Designing a minibinder against Acinetobacter glycyl-tRNA synthetase subunit alpha

The target is glycyl-tRNA synthetase subunit alpha from Acinetobacter, and the sequence used here may be just one domain of it. The site combines a largely hydrophobic patch on its helices, several acidic side chains, and the leucine-rich loop that begins the chain.

Target sequence: MRKLTLTLGLLISLQSNASDLREFCDYIEGAIIISSDTEKKYLGKISSSYDSDSIFNEYGKYGGEYSSNSIWNTYSKYGNEYNSYSPFNEYSLNPPIVIKNNRVVAKLTVNDSISNALNPYVLKACNF

Starting binder sequence: MSQLDRWQITIYKMLMKEYERVIGEYDKMAKEEEGLSPEELAEYKKLKKAYRHMRKMLKMLLNQ

Predicted starting complex, target first:
Amino acid sequence: MRKLTLTLGLLISLQSNASDLREFCDYIEGAIIISSDTEKKYLGKISSSYDSDSIFNEYGKYGGEYSSNSIWNTYSKYGNEYNSYSPFNEYSLNPPIVIKNNRVVAKLTVNDSISNALNPYVLKACNF
Amino acid sequence: MSQLDRWQITIYKMLMKEYERVIGEYDKMAKEEEGLSPEELAEYKKLKKAYRHMRKMLKMLLNQ
Repeated sequence: MRKLTLTLGLLISLQSNASDLREFCDYIEGAIIISSDTEKKYLGKISSSYDSDSIFNEYGKYGGEYSSNSIWNTYSKYGNEYNSYSPFNEYSLNPPIVIKNNRVVAKLTVNDSISNALNPYVLKACNF
Repeated sequence: MSQLDRWQITIYKMLMKEYERVIGEYDKMAKEEEGLSPEELAEYKKLKKAYRHMRKMLKMLLNQ
């Protein structure tokens, strides 16, 4: 009988000694994500999985796999890799922006051609 | 090089090592008689795609 022992929730050790990881997580925590389409939709907050606004709250409006404004919903406008406003479109020039202290600090995207790109999977390393 | 770039280089190296381990476990499961379920296959493909994106981003950052 095969046993599935792997989960994405335990990909990164919480006891990492990488100072860059701790500094990054402190830097980005509390930032919000805003869409770059004309609606300028609020797509959630980079915060604790217990925060109702968090993109890491699996039961929340912005973290649920079935929520229409969740980047983790592959059927949503903002989670579909073929949609030009999704962070997962590797060719898009219109990814969401990340805002902290009223400044755009990154563009949330897997497109390696974008200046100041922040890969959404990097955020999972913080284990919020 | 920006501070964001420096942070992400370190984090990509950490993430890619862990993704390699997890993808390796899926590789082993795929070789078993039962193979991968549709759900497991979907996760396996998603992990490999994420890994490819991270590798491309890391190469770009290191080629500064």

The binder has 64 residues, arranged as two helices joined by a loop. Its first helix lies against target residues including Leu21, Phe24 and Val122, while its second runs past the target's Glu90, Val110 and Tyr121. Every structure and every effect on binding described here is computed rather than measured.

The first mutant, W7Y, is predicted to bind far more weakly than the starting design. In the binder's first helix, Trp7 rests against the target's Asp20, Glu23, Phe24 and Tyr27 and hydrogen bonds to Glu23. Tyrosine reaches only Glu23 and Phe24 and makes no such bond, and the binder's Thr10 also loses its hydrogen bond to target Asp20. New contacts farther along the binder do not compensate. The smaller ring probably covers too little of this surface, and the starting design remains the current lead.

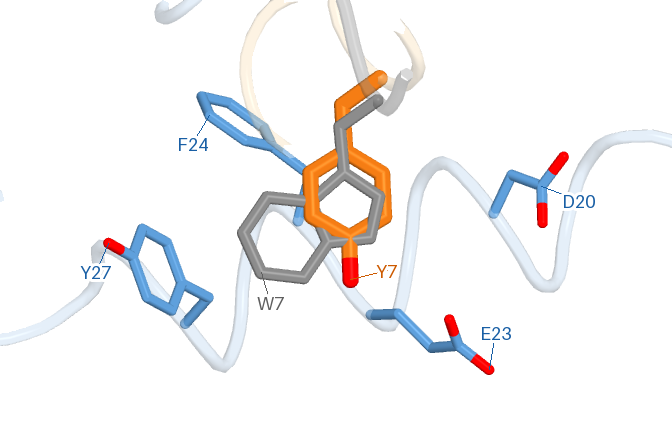
W7Y beside target Asp20, Glu23, Phe24 and Tyr27, with the old side chain in gray, the new one in orange and the target's residues in blue. The close-ups each come from a single predicted structure, whose polar contacts are dashed; the description keeps to bonds found in a majority of the models.

Incorporating H53L, in the second helix, is expected to boost affinity. Leucine touches the same target residues as histidine, Glu90 and Val110. Meanwhile the binder's Met54 gains contact with target Tyr121, and its Leu15 loses contact with target Ile12. A fully nonpolar side chain plausibly suits the surface around Val110 better than a polar ring does. This mutant becomes the current lead.

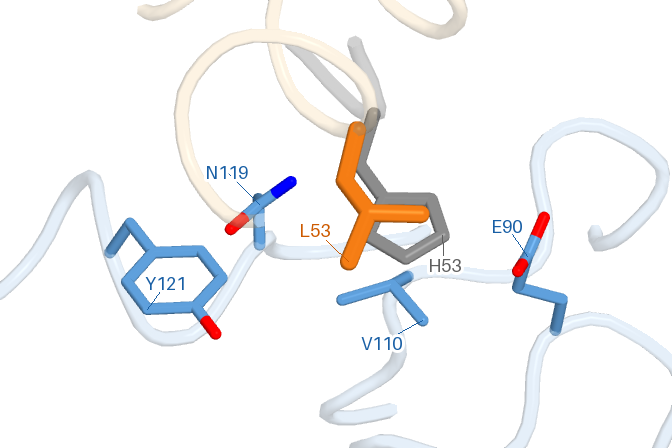
H53L with target Glu90, Val110, Asn119 and Tyr121.

With R52N, the modelled grip on the target neither tightens nor loosens. The binder's Arg52 forms a salt bridge with target Glu90, whereas the shorter, neutral asparagine finds no lasting partner. The bridge apparently adds little, perhaps because water competes well for both charges. The lead keeps its arginine.

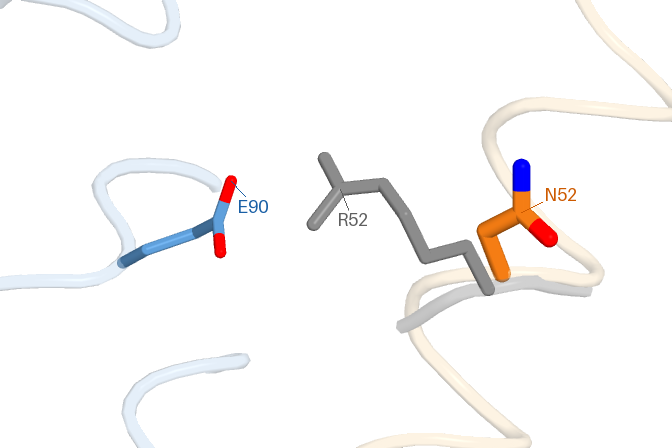
R52N with target Glu90.

Set against the current lead, A50E is predicted to bind tighter. Ala50, in the binder's second helix, touches target Tyr121. Glutamate preserves that contact and adds a salt bridge to target Lys124, while another bridge appears between binder Glu34 and target Arg2. The likely benefit is a side chain that can lie along the aromatic ring and still reach a positive charge. A50E joins H53L in the lead.

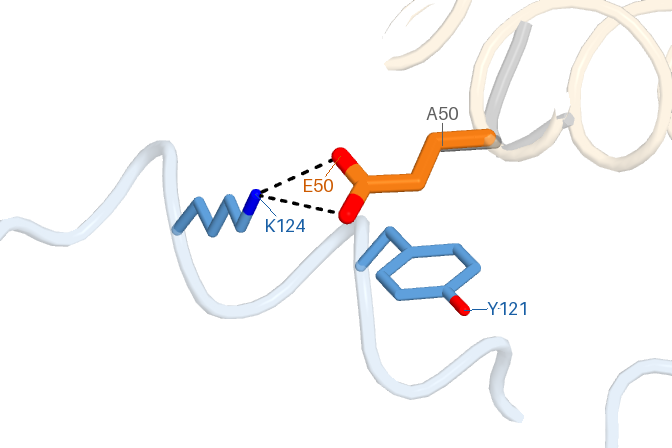
A50E with target Tyr121 and Lys124.

Introducing D27E is not expected to alter affinity. Neither aspartate nor the longer glutamate makes a consistent contact with the target from this spot in the first helix. The binder's neighboring Tyr26 picks up a hydrogen bond to the backbone of target Leu4, but with no evident benefit, and the change is dropped.

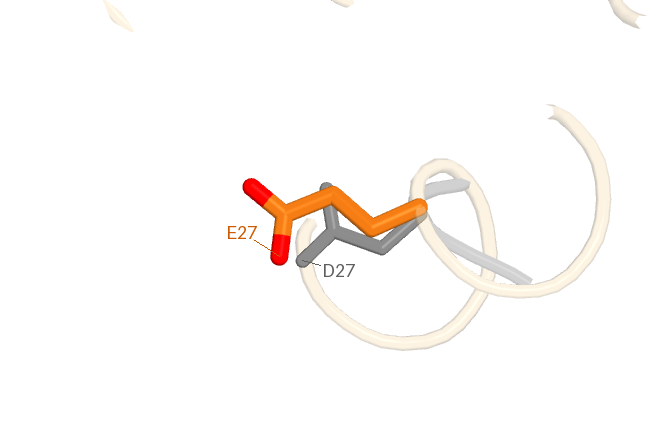
D27E, with no target residue near enough to show.

The computed hold of the G35Q mutant is about as firm as the current lead's. Gly35, in the binder's loop, hydrogen bonds through its backbone to target Arg2. With glutamine that bond disappears, as do the salt bridge from binder Glu32 to Arg2 and the contact between binder Glu18 and target Leu11. These links seem dispensable, but nothing is gained, so glycine stays.

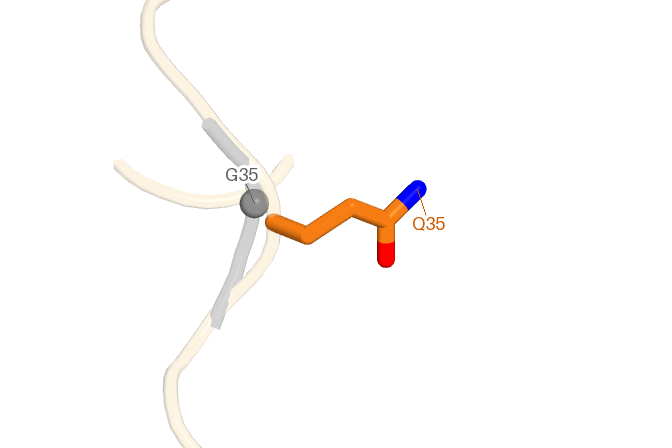
G35Q, with no target residue within drawing range.

W7V is predicted to bind far more weakly than the current lead. A small, branched valine replaces the binder's broad tryptophan ring, which spans target Asp20, Glu23, Phe24 and Tyr27. The mutant cannot be placed reliably on the target, so there are no new contacts to compare. Together with the tyrosine result, this suggests that being aromatic or hydrophobic is not enough here, and that tryptophan's size, its hydrogen bond to Glu23, or both are needed. Trp7 is retained.

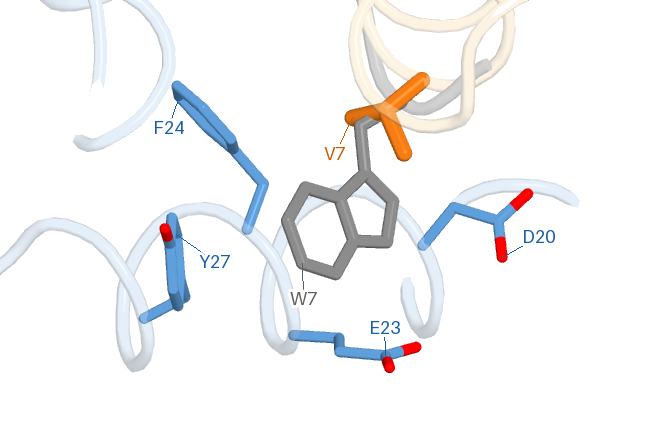
W7V with target Asp20, Glu23, Phe24 and Tyr27.

Incorporating Y12L is expected to raise affinity by a large margin. Tyr12, in the binder's first helix, contacts target Asn119 and Val122, while leucine keeps only Val122. The new contacts come from the binder's second helix: Leu53 meets target Tyr121, Lys56 forms a salt bridge with target Asp112, and Met57 reaches target Asn119. Binder Glu18 loses touch with target Leu11. One reading is that the bulky tyrosine holds the second helix off the surface, and leucine lets it settle. The current lead now carries H53L, A50E and Y12L.

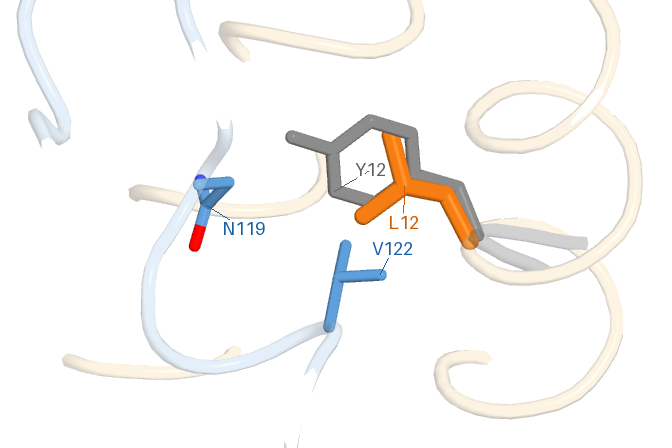
Y12L with target Asn119 and Val122.

When G35Q is tried on this new lead, the predicted grip is essentially unchanged. Target Arg2 again loses its hydrogen bond to the binder's loop backbone and its salt bridge with binder Glu32. This time binder Glu43 gains contact with target Lys3. The same outcome in two backgrounds strengthens the case that these loop contacts matter little, and the change is again left out.

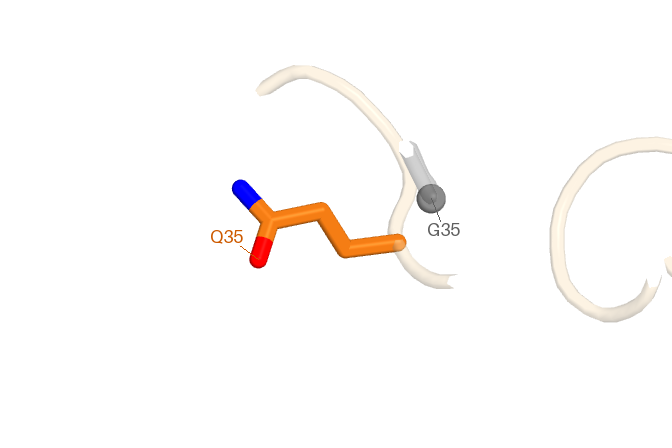
G35Q in the updated lead, with no target residue close enough to draw.

Compared with the current lead, K56E is predicted to bind about the same. Lys56, in the binder's second helix, forms salt bridges with target Glu90 and Asp112, and glutamate instead puts a negative charge near both. Binder Met14 also loses contact with target Leu21. All of this looks unfavorable, so the contacts do not explain the result. The lead keeps Lys56.

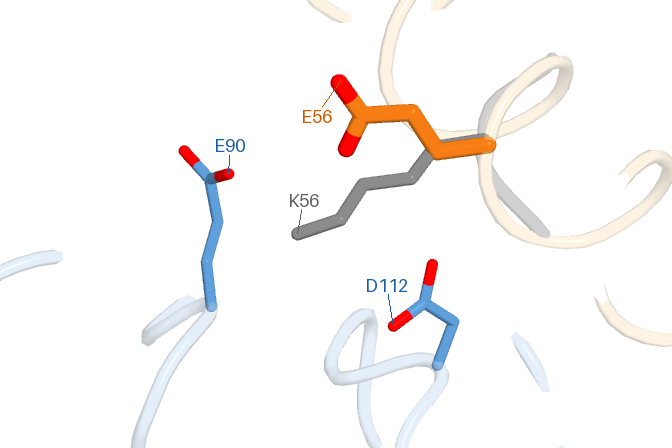
K56E with target Glu90 and Asp112.

Adding V22I is expected to leave affinity where it is. Val22, in the binder's first helix, sits against target Leu4 and Leu6, and isoleucine does the same. Next door, binder Arg21 loses a hydrogen bond to the backbone of target Thr5. The extra carbon finds no new partner, and valine stays.

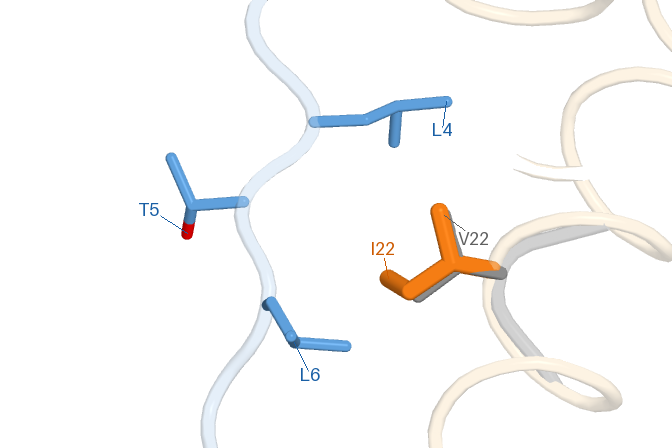
V22I with target Leu4, Thr5 and Leu6.

The modelled grip of K49N is neither tighter nor looser than the lead's. Lys49 reaches from the binder's second helix to form a salt bridge with target Glu81, which asparagine only grazes. As at binder position 52, a charge pair appears to be worth little on its own. The change is not carried forward.

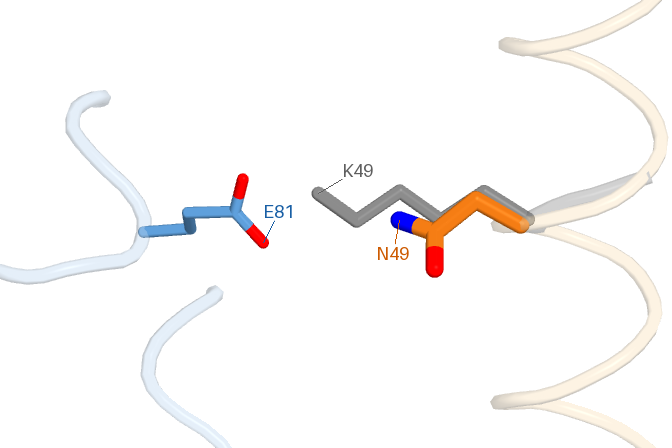
K49N with target Glu81.

V22T and the current lead are predicted to bind about equally well. Threonine resembles valine in shape but swaps a methyl group for a hydroxyl. Valine's packing against target Leu4 and Leu6 gives way to faint contact with those residues and Thr5, and binder Met14 parts from target Ile12. Since both a larger and a more polar side chain are tolerated, this patch probably contributes little. Val22 stays in the lead.

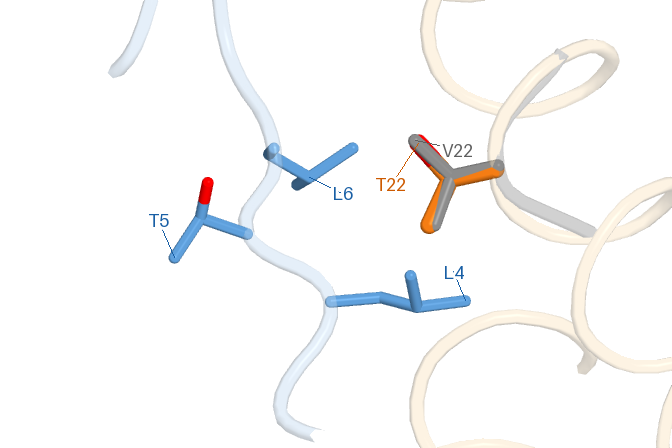
V22T with target Leu4, Thr5 and Leu6.

Incorporating E39S makes no clear difference to computed affinity. Glu39, early in the binder's second helix, lies against target Met1, which the shorter serine hardly reaches. The contact between binder Met14 and target Leu21 is lost too. Chain ends are often mobile, which may make Met1 a poor anchor. The lead is unchanged.

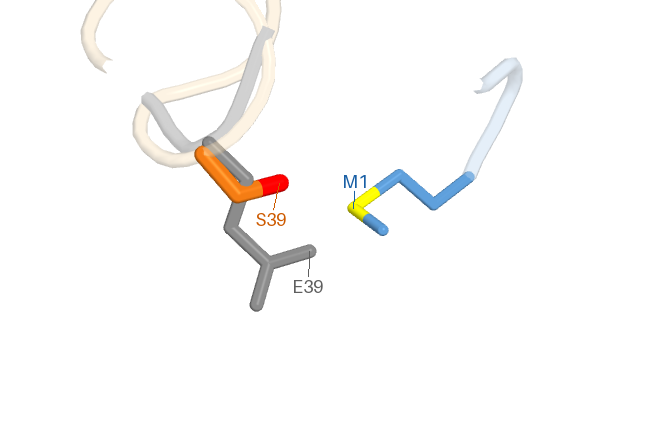
E39S with target Met1.

The predicted hold of T10Y on the target roughly matches the lead's. Thr10, in the binder's first helix, touches target Asn17 and Asp20 and hydrogen bonds to Asp20. Tyrosine still rests on Asp20 but bonds to the backbone of Asn17 instead, while binder Leu47 gains contact with target Leu6. This looks like an even trade, and threonine is kept.

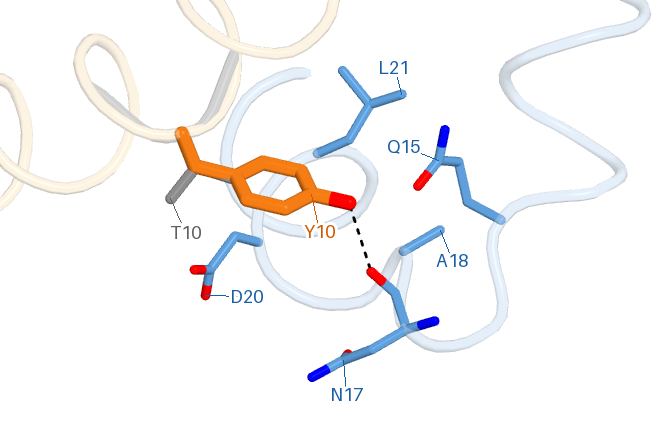
T10Y with target Gln15, Asn17, Ala18, Asp20 and Leu21.

Next to the current lead, E25Y is modelled as binding much the same. Glu25, in the binder's first helix, leans on target Leu4, whereas tyrosine only brushes target Arg2. Binder Met14 also loses target Ile12 and Leu21, and binder Leu15 loses target Leu8. The ring finds no surface to cover, though the contacts leave it unclear why the losses cost so little. The change is set aside.

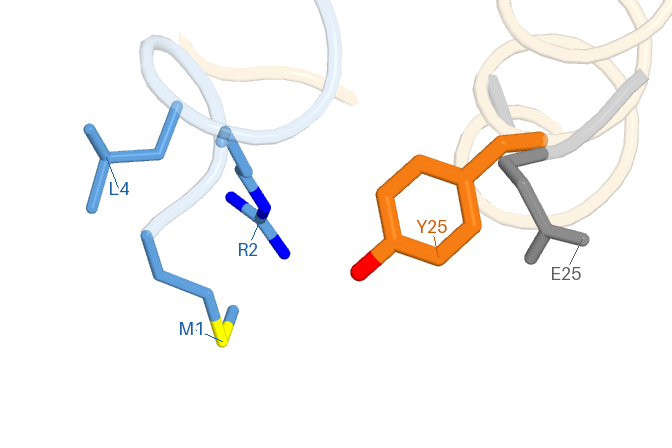
E25Y with target Met1, Arg2 and Leu4.

Introducing G35Y is not predicted to shift affinity. The binder loop's backbone hydrogen bond to target Arg2 is replaced by a glancing touch, and binder Glu32 loses its salt bridge to the same arginine. Binder Met14 also slips off target Leu21. As with glutamine, loosening the loop's attachment seems to have little consequence, and glycine remains.

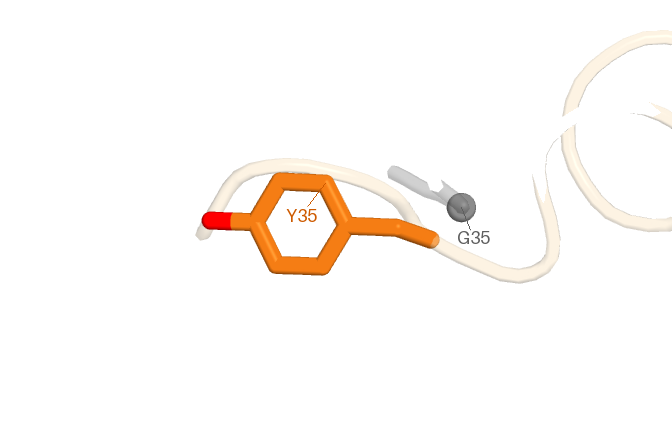
G35Y, with no target residue near enough to appear.

The best design overall carries Y12L, A50E and H53L. It is predicted to bind far better than the starting design, and its interface is modelled with confidence.

Final binder sequence: MSQLDRWQITILKMLMKEYERVIGEYDKMAKEEEGLSPEELAEYKKLKKEYRLMRKMLKMLLNQ

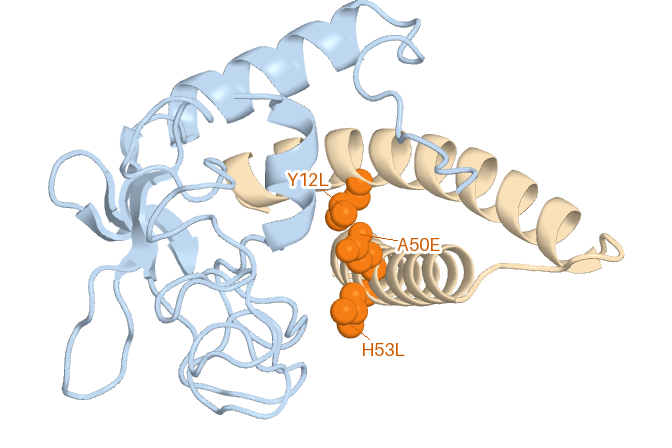
The final complex, with the target in pale blue, the binder in pale orange and the side chains changed by Y12L, A50E and H53L as orange spheres.

The predictions favor a binder anchored by tryptophan at position 7, lying across target Asp20, Glu23, Phe24 and Tyr27. Nearby, the binder's Leu4, Gln8, Ile11 and Leu15 cover the surface around target Phe24, Leu118 and Val122, although no mutant tests them. At binder position 12, leucine is strongly preferred to tyrosine, possibly because it leaves room for the second helix. On that helix, the predictions favor a nonpolar leucine at 53, against target Val110 and Tyr121, and a glutamate at 50 that can touch Tyr121 while pairing with target Lys124.

The main things to avoid are a smaller side chain at binder position 7 and a return to tyrosine at 12. Individual salt bridges from binder positions 49, 52 and 56 appear optional, and the changes at 10, 22, 25, 27, 35 and 39 leave predicted binding about the same. The predictions reward a good fit around the target's helical patch much more than contacts with the loop at the start of its chain.